The target is a peptidase S24/S26A/S26B/S26C domain-containing protein from Alistipes.

Target sequence: MKTLPNRPAFRMIRQLLAEGHEVSIRIEGQSMLPFFRSGERIRLRPLRNGDLRCGHVVLAETDSGQFVIHRIAQVGSTRILLRGDGNPFGRESVPRERICGTVECTPLHLLLARIWMLLGPLRCYPLRLLRRILR

Starting antibody Fv, with heavy (HC) and light (LC) chains each numbered sequentially: VH: QVQLQESGAGLVKPSETLSLTCGVAGGLISYYLLSWIRQPPGKGLEWIGEILGSVYTNYNPSLKSRVTISVDTSKSQFSLKLSSVTAADTAVYYCARPRDLMITHGTFDYWGQGTLVTVSS VL: DIQMTQSPSILSASVGDRVTITCRASQSIKNDLAWYQQKPGKAPTLVIYDANKLQSGVPSRFSGTESGTEFTLTISSLQPDDFATYYCQQGYSYPLTFGQGTKLEIK

The two are predicted to dock like this:
Amino acid sequence: MKTLPNRPAFRMIRQLLAEGHEVSIRIEGQSMLPFFRSGERIRLRPLRNGDLRCGHVVLAETDSGQFVIHRIAQVGSTRILLRGDGNPFGRESVPRERICGTVECTPLHLLLARIWMLLGPLRCYPLRLLRRILR
Amino acid sequence: QVQLQESGAGLVKPSETLSLTCGVAGGLISYYLLSWIRQPPGKGLEWIGEILGSVYTNYNPSLKSRVTISVDTSKSQFSLKLSSVTAADTAVYYCARPRDLMITHGTFDYWGQGTLVTVSS
Amino acid sequence: DIQMTQSPSILSASVGDRVTITCRASQSIKNDLAWYQQKPGKAPTLVIYDANKLQSGVPSRFSGTESGTEFTLTISSLQPDDFATYYCQQGYSYPLTFGQGTKLEIK
Repeated sequence: MKTLPNRPAFRMIRQLLAEGHEVSIRIEGQSMLPFFRSGERIRLRPLRNGDLRCGHVVLAETDSGQFVIHRIAQVGSTRILLRGDGNPFGRESVPRERICGTVECTPLHLLLARIWMLLGPLRCYPLRLLRRILR
Repeated sequence: QVQLQESGAGLVKPSETLSLTCGVAGGLISYYLLSWIRQPPGKGLEWIGEILGSVYTNYNPSLKSRVTISVDTSKSQFSLKLSSVTAADTAVYYCARPRDLMITHGTFDYWGQGTLVTVSS
Repeated sequence: DIQMTQSPSILSASVGDRVTITCRASQSIKNDLAWYQQKPGKAPTLVIYDANKLQSGVPSRFSGTESGTEFTLTISSLQPDDFATYYCQQGYSYPLTFGQGTKLEIK
């Protein structure tokens, strides 16, 4: 399967989320392993009070104009630090206003994500194994 | 609730253009990946093509040279034109829509009732 | 093009039976497979999406499984309303393609 051009479609998604609509997309890539696999259908909804918390998954536009779906690692007063679950070392810092929406996650998912985040650099070991299996 | 309704001429002469319109209730028509699918009498289903607003169209390669799909947001309609028809194009034609906004592939959650188009010499 | 091959083409069964219909993809389609039910003179209706997820409003006696490129639709206790033709469909690669259909008829 081949996707639409990413930036035009994500701008449409950002507009829909800003207008209060929910959308669904398929995740591409492995940056959200182990919690989301490439090709997995996810639902994005507009931000609500309380969504900008550590552990929540968001759609954000980076400073370079790219769109990412990553987990909040740290909430600052003006900027949000994001990290992909499958990238134990990478980070993105985005302004709070660049957060476009949130991914609907169950309480169990959020609990397991908290545990995953506590593993820090040790995440590289299970990720290395998982990527070998998924190849 | 979500309703799709096909309309157009049920009889088309060979070599002419088949033209159908699908009304899509519920709004936001430019944000759904809208599809046309056909079924010859007594046979299986064939995907014709799809459209997402002004951003994207994609057609079955077997029909690509003869097919055009377009959307009219102001009327909440999208259309199918199939040129140079033959008897092999006789089928029930369905329009379809996914449940979710912006999903780019997958399933056909809502279907119109279908309209038979007969190509007769 | 990805070929979707259904088996059997015709399945005769009685009310209350457990029935299984199989669909095989000619190459990997991950979990991007749907099952549709079609009754004579009617449009198809979605039963299963993403290989194993039940569409809203569909009875829980319907289920789907996947193993590699082989997918199944199972009806655990057949009801009179379930006699219809069933199609699988892959949404992974263009052109989107359907299986040839399985007619489920009363024994």

All structures and outcomes here are computed predictions, untested by experiment.

## Round 1: HC Thr104 to Trp

HC Thr104, in CDR-H3, rests against target Leu4. With Trp in its place, predicted binding is much weaker, and the starting design remains the parent sequence. The variant has no reliable modelled pose, so its contacts are unknown. The indole may simply be too large for the space.

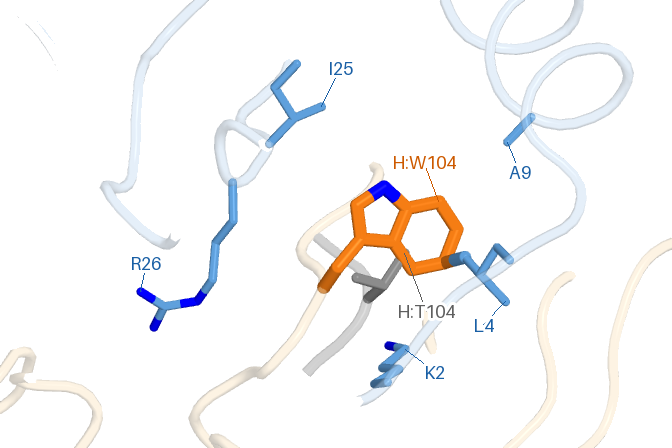
HC Thr104 to Trp, with the old side chain gray, the new one orange, and target Lys2, Leu4, Ala9, Ile25 and Arg26 blue. Throughout, dashed lines are the polar contacts of just the one model drawn; a bond that most other predictions lack is treated as absent in the text.

## Round 2: HC Tyr56 to Trp

HC Tyr56 also touches target Leu4, from CDR-H2. Substituting Trp makes the modelled interaction stronger, and this becomes the parent sequence. Trp keeps the Leu4 contact, while HC His105 gains one with target Lys2. The broader ring probably covers the nonpolar leucine better.

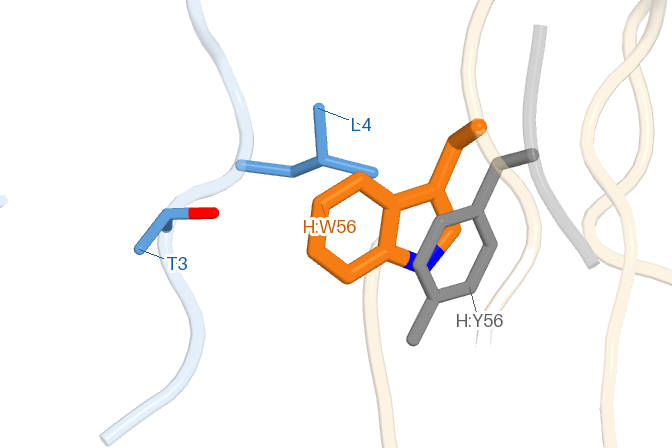
HC Tyr56 to Trp, beside target Thr3 and Leu4.

## Round 3: LC Tyr94 to His

In CDR-L3, LC Tyr94 lies against target Lys2. Changing it to His leaves predicted binding essentially unchanged, so Tyr stays. His retains the contact and adds a hydrogen bond to Lys2, which may gain little over bonding with water.

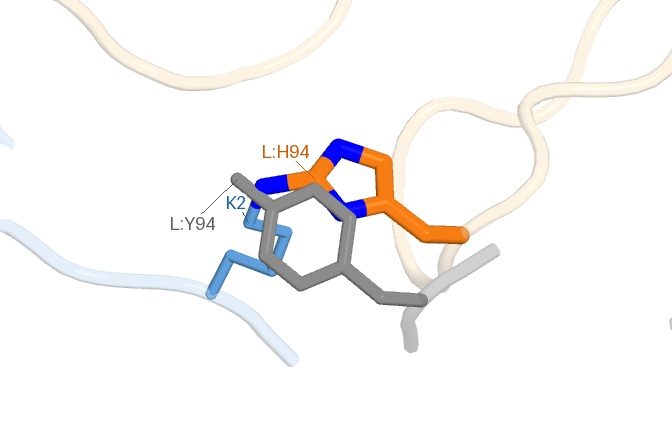
LC Tyr94 to His, with target Lys2.

## Round 4: LC Ser93 to Ile

Neighboring LC Ser93 only grazes target Met1. Ile here is predicted to strengthen binding and joins HC Trp56 in the parent sequence. It makes no persistent target contact itself. Target Lys2 now meets HC Trp56 instead of HC His105 and LC Tyr94, so the benefit may be indirect, though the contacts do not settle why.

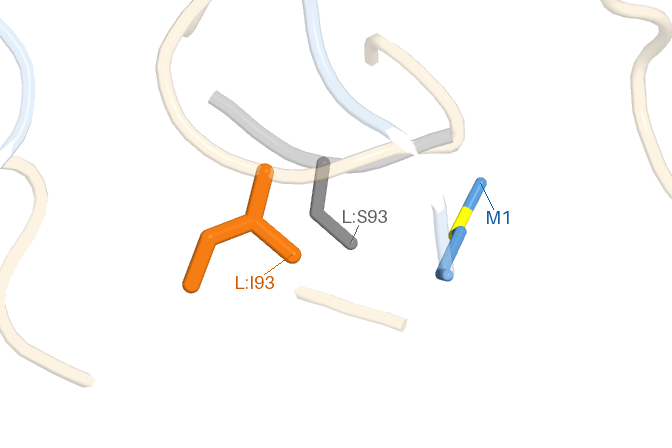
LC Ser93 to Ile, with target Met1.

## Round 5: HC Leu101 to Tyr

HC Leu101 in CDR-H3 nestles among target Leu16, His21 and Val23, and its backbone hydrogen-bonds to that of target Ser24. The calculation strongly disfavors Tyr. The new residue keeps these contacts except Val23, and HC Leu52 loses target Leu4. A long, flat ring seems to fit this patch less well than branched leucine.

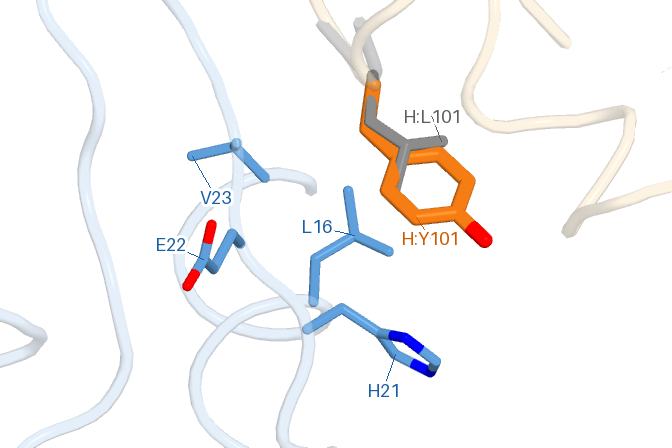
HC Leu101 to Tyr, with target Leu16, His21, Glu22 and Val23.

## Round 6: HC His105 to Gly

HC His105, further along CDR-H3, makes a backbone hydrogen bond with target Arg26. With Gly, predicted binding is sharply reduced. That bond survives and another forms with target Arg41, so lost hydrogen bonding is an unlikely cause. Glycine may leave the loop too flexible.

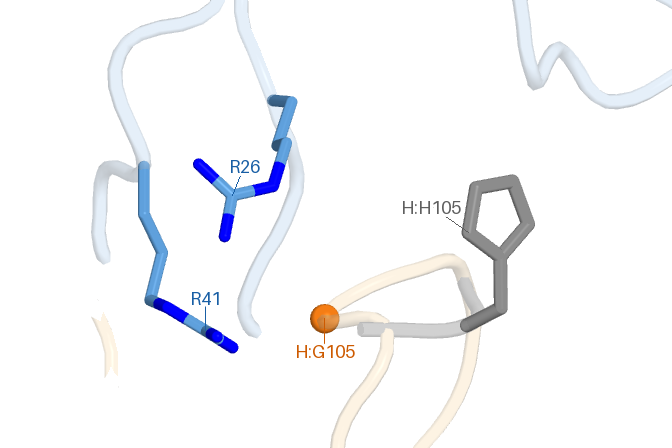
HC His105 to Gly near target Arg26 and Arg41, with the old binder overlaid on the new pose.

## Round 7: HC His105 to Tyr

The same histidine, with its backbone bond to target Arg26, now becomes Tyr. The modelled interaction gets much weaker. Tyr leans on target Lys2 and Arg26 but lacks that bond. Since both removing and enlarging the side chain are costly, His may be well sized to hold the loop's shape, and it stays.

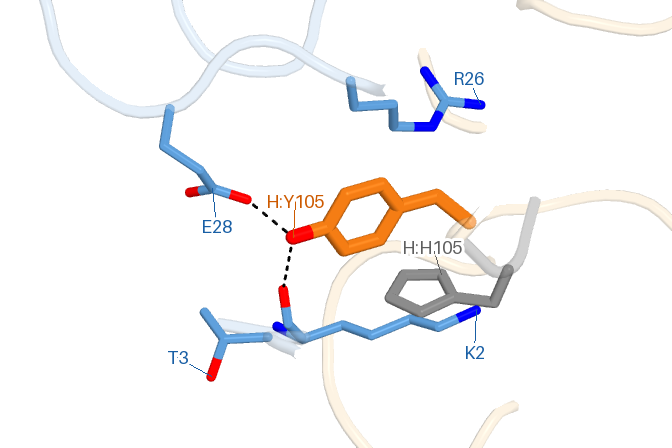
HC His105 to Tyr, with target Lys2, Thr3, Arg26 and Glu28.

## Round 8: HC Ser30 to Asp

HC Ser30 in CDR-H1 just brushes target Met12. Asp is predicted to weaken binding greatly. Its contact with Met12 is equally marginal, which explains little. One possibility is that a charge is unwelcome beside this nonpolar stretch of helix.

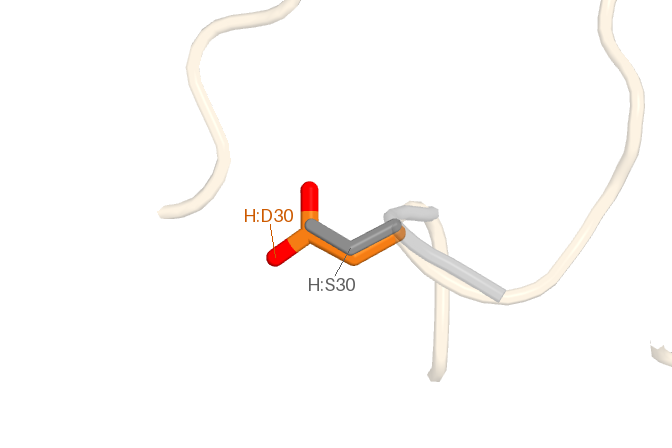
HC Ser30 to Asp, with no target residue close enough to draw.

## Round 9: HC Asn58 to Ile

HC Asn58, in CDR-H2, has no lasting contact with the target. Predicted binding is far weaker after substitution with Ile, which has none either. Nearby HC Trp56 trades target Lys2 for Pro5, suggesting a shift in the loop, but the cause remains unclear.

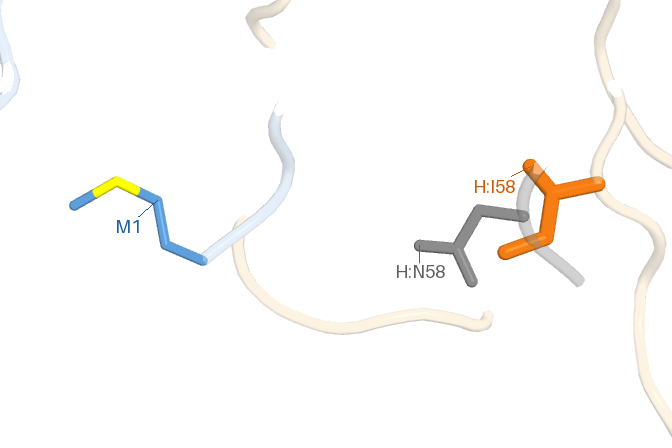
HC Asn58 to Ile, with target Met1.

## Round 10: HC Thr104 to Phe

HC Thr104, still against target Leu4, is replaced by Phe. The substitution is heavily disfavored by the calculation. Phe touches target Pro5 instead, and both HC Leu52 and HC Trp56 lose Leu4. Together with round 1, this suggests that a bulky ring here displaces the target's N-terminal segment.

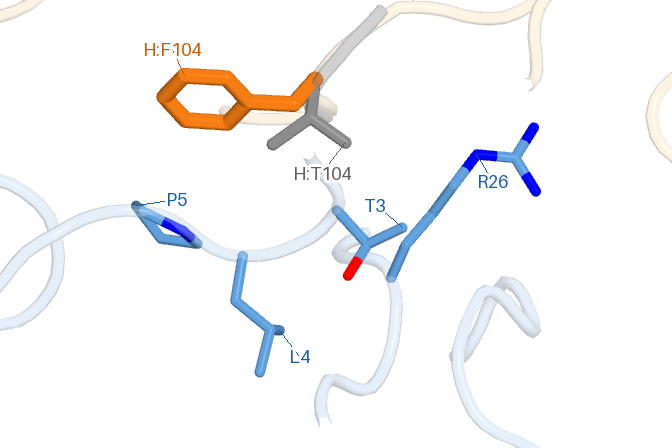
HC Thr104 to Phe, with target Thr3, Leu4, Pro5 and Arg26.

## Round 11: HC Leu101 to Arg

Arg replaces HC Leu101, the partner of target Leu16, His21 and Val23. Predicted binding is greatly reduced, and no dependable pose emerges. Burying a long, charged side chain in a largely nonpolar patch is the likely problem.

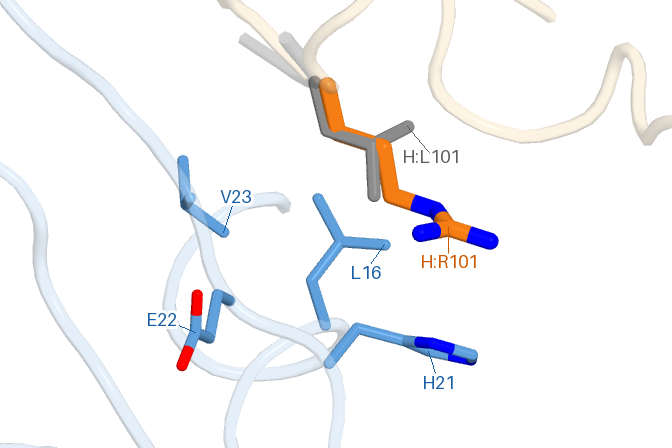
HC Leu101 to Arg, with target Leu16, His21, Glu22 and Val23.

## Round 12: HC Met102 to Ile

HC Met102 in CDR-H3 reaches target Ala9, Met12, Ile13 and Leu16 on the helix, and Val23 on the strand. With Ile, the modelled interaction becomes far weaker. Ile misses Ala9 but keeps the rest, and a new salt bridge between HC Glu50 and target Lys2 does not compensate. The shorter, beta-branched side chain probably cannot follow the pocket as methionine does.

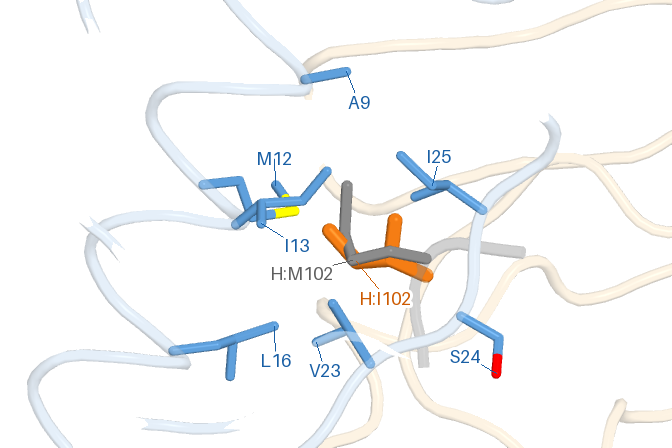
HC Met102 to Ile, among target Ala9, Met12, Ile13, Leu16 and Val23.

## Round 13: LC Lys30 to Gln

LC Lys30 in CDR-L1 makes glancing contact with target Leu134. Predicted binding is weaker with Gln, so Lys stays. Gln skims target Ser38 instead. Losing the positive charge may matter, but such faint contacts offer no clear explanation.

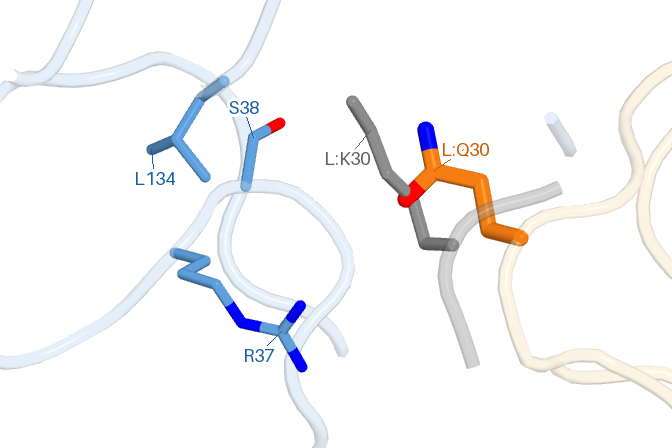
LC Lys30 to Gln, with target Arg37, Ser38 and Leu134.

## Round 14: HC Met102 to Tyr

HC Met102, lodged between the target's helix and Val23, now becomes Tyr. The calculation strongly disfavors this substitution and cannot place the antibody with confidence. As with Ile, a stiffer side chain may not conform to the pocket, and Tyr also adds bulk and a polar hydroxyl.

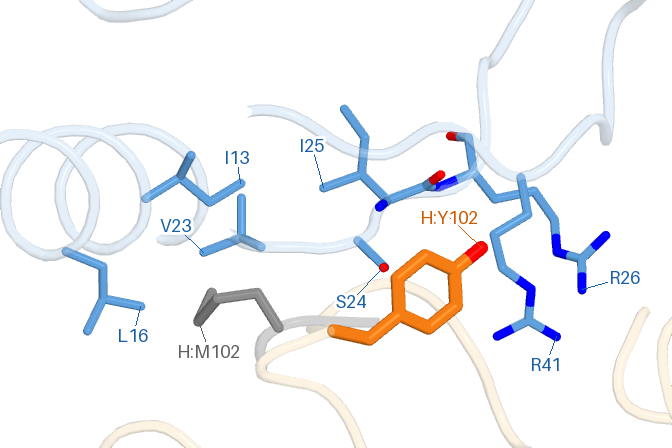
HC Met102 to Tyr, with target Ile13, Leu16, Val23, Ile25 and Arg41.

## The resulting design

The best design comes from round 4 and carries HC Tyr56 to Trp and LC Ser93 to Ile. Its predicted binding is much stronger than the starting design's, with moderate confidence in the modelled interface.

Final sequence: VH: QVQLQESGAGLVKPSETLSLTCGVAGGLISYYLLSWIRQPPGKGLEWIGEILGSVWTNYNPSLKSRVTISVDTSKSQFSLKLSSVTAADTAVYYCARPRDLMITHGTFDYWGQGTLVTVSS VL: DIQMTQSPSILSASVGDRVTITCRASQSIKNDLAWYQQKPGKAPTLVIYDANKLQSGVPSRFSGTESGTEFTLTISSLQPDDFATYYCQQGYIYPLTFGQGTKLEIK

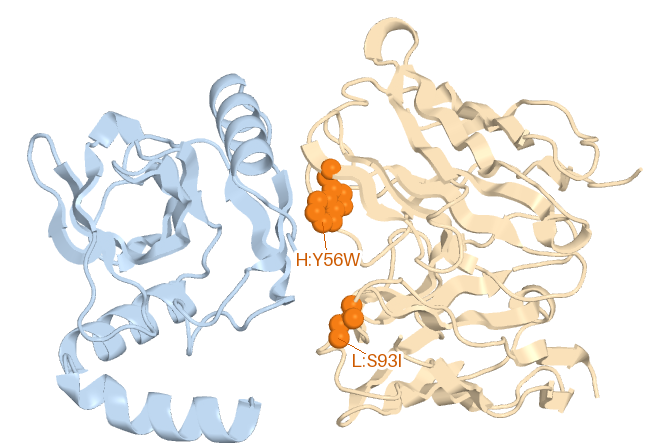
The whole final complex, with the target pale blue, the binder pale orange and the substituted side chains as orange spheres.

## What this target wants

The predictions favor an interface centered on CDR-H3. HC Leu101 and Met102 supply nonpolar, nonaromatic side chains to the patch between the target's helix and strand, with flexible Met preferred over Ile at 102. The backbones of HC Leu101 and Ile103 pair with target Ser24. Around target Leu4, the favored arrangement is a small Thr at HC 104 alongside HC Leu52 and a broad Trp at HC 56.

Acidic residues meet the target's arginines: LC Asp32 pairs with Arg26, LC Asp50 with Arg26 and Arg41, and HC Asp100 with Arg43, although no round tests these. The calculations also prefer His at HC 105 and, for less obvious reasons, Ile at LC 93 and Lys at LC 30.

They argue against aromatic rings at HC 101, 102 and 104, Arg at HC 101, and Gly or Tyr at HC 105. Asp at HC 30 and Ile at HC 58 are also strongly disfavored, so little or no target contact does not make a position safe to change.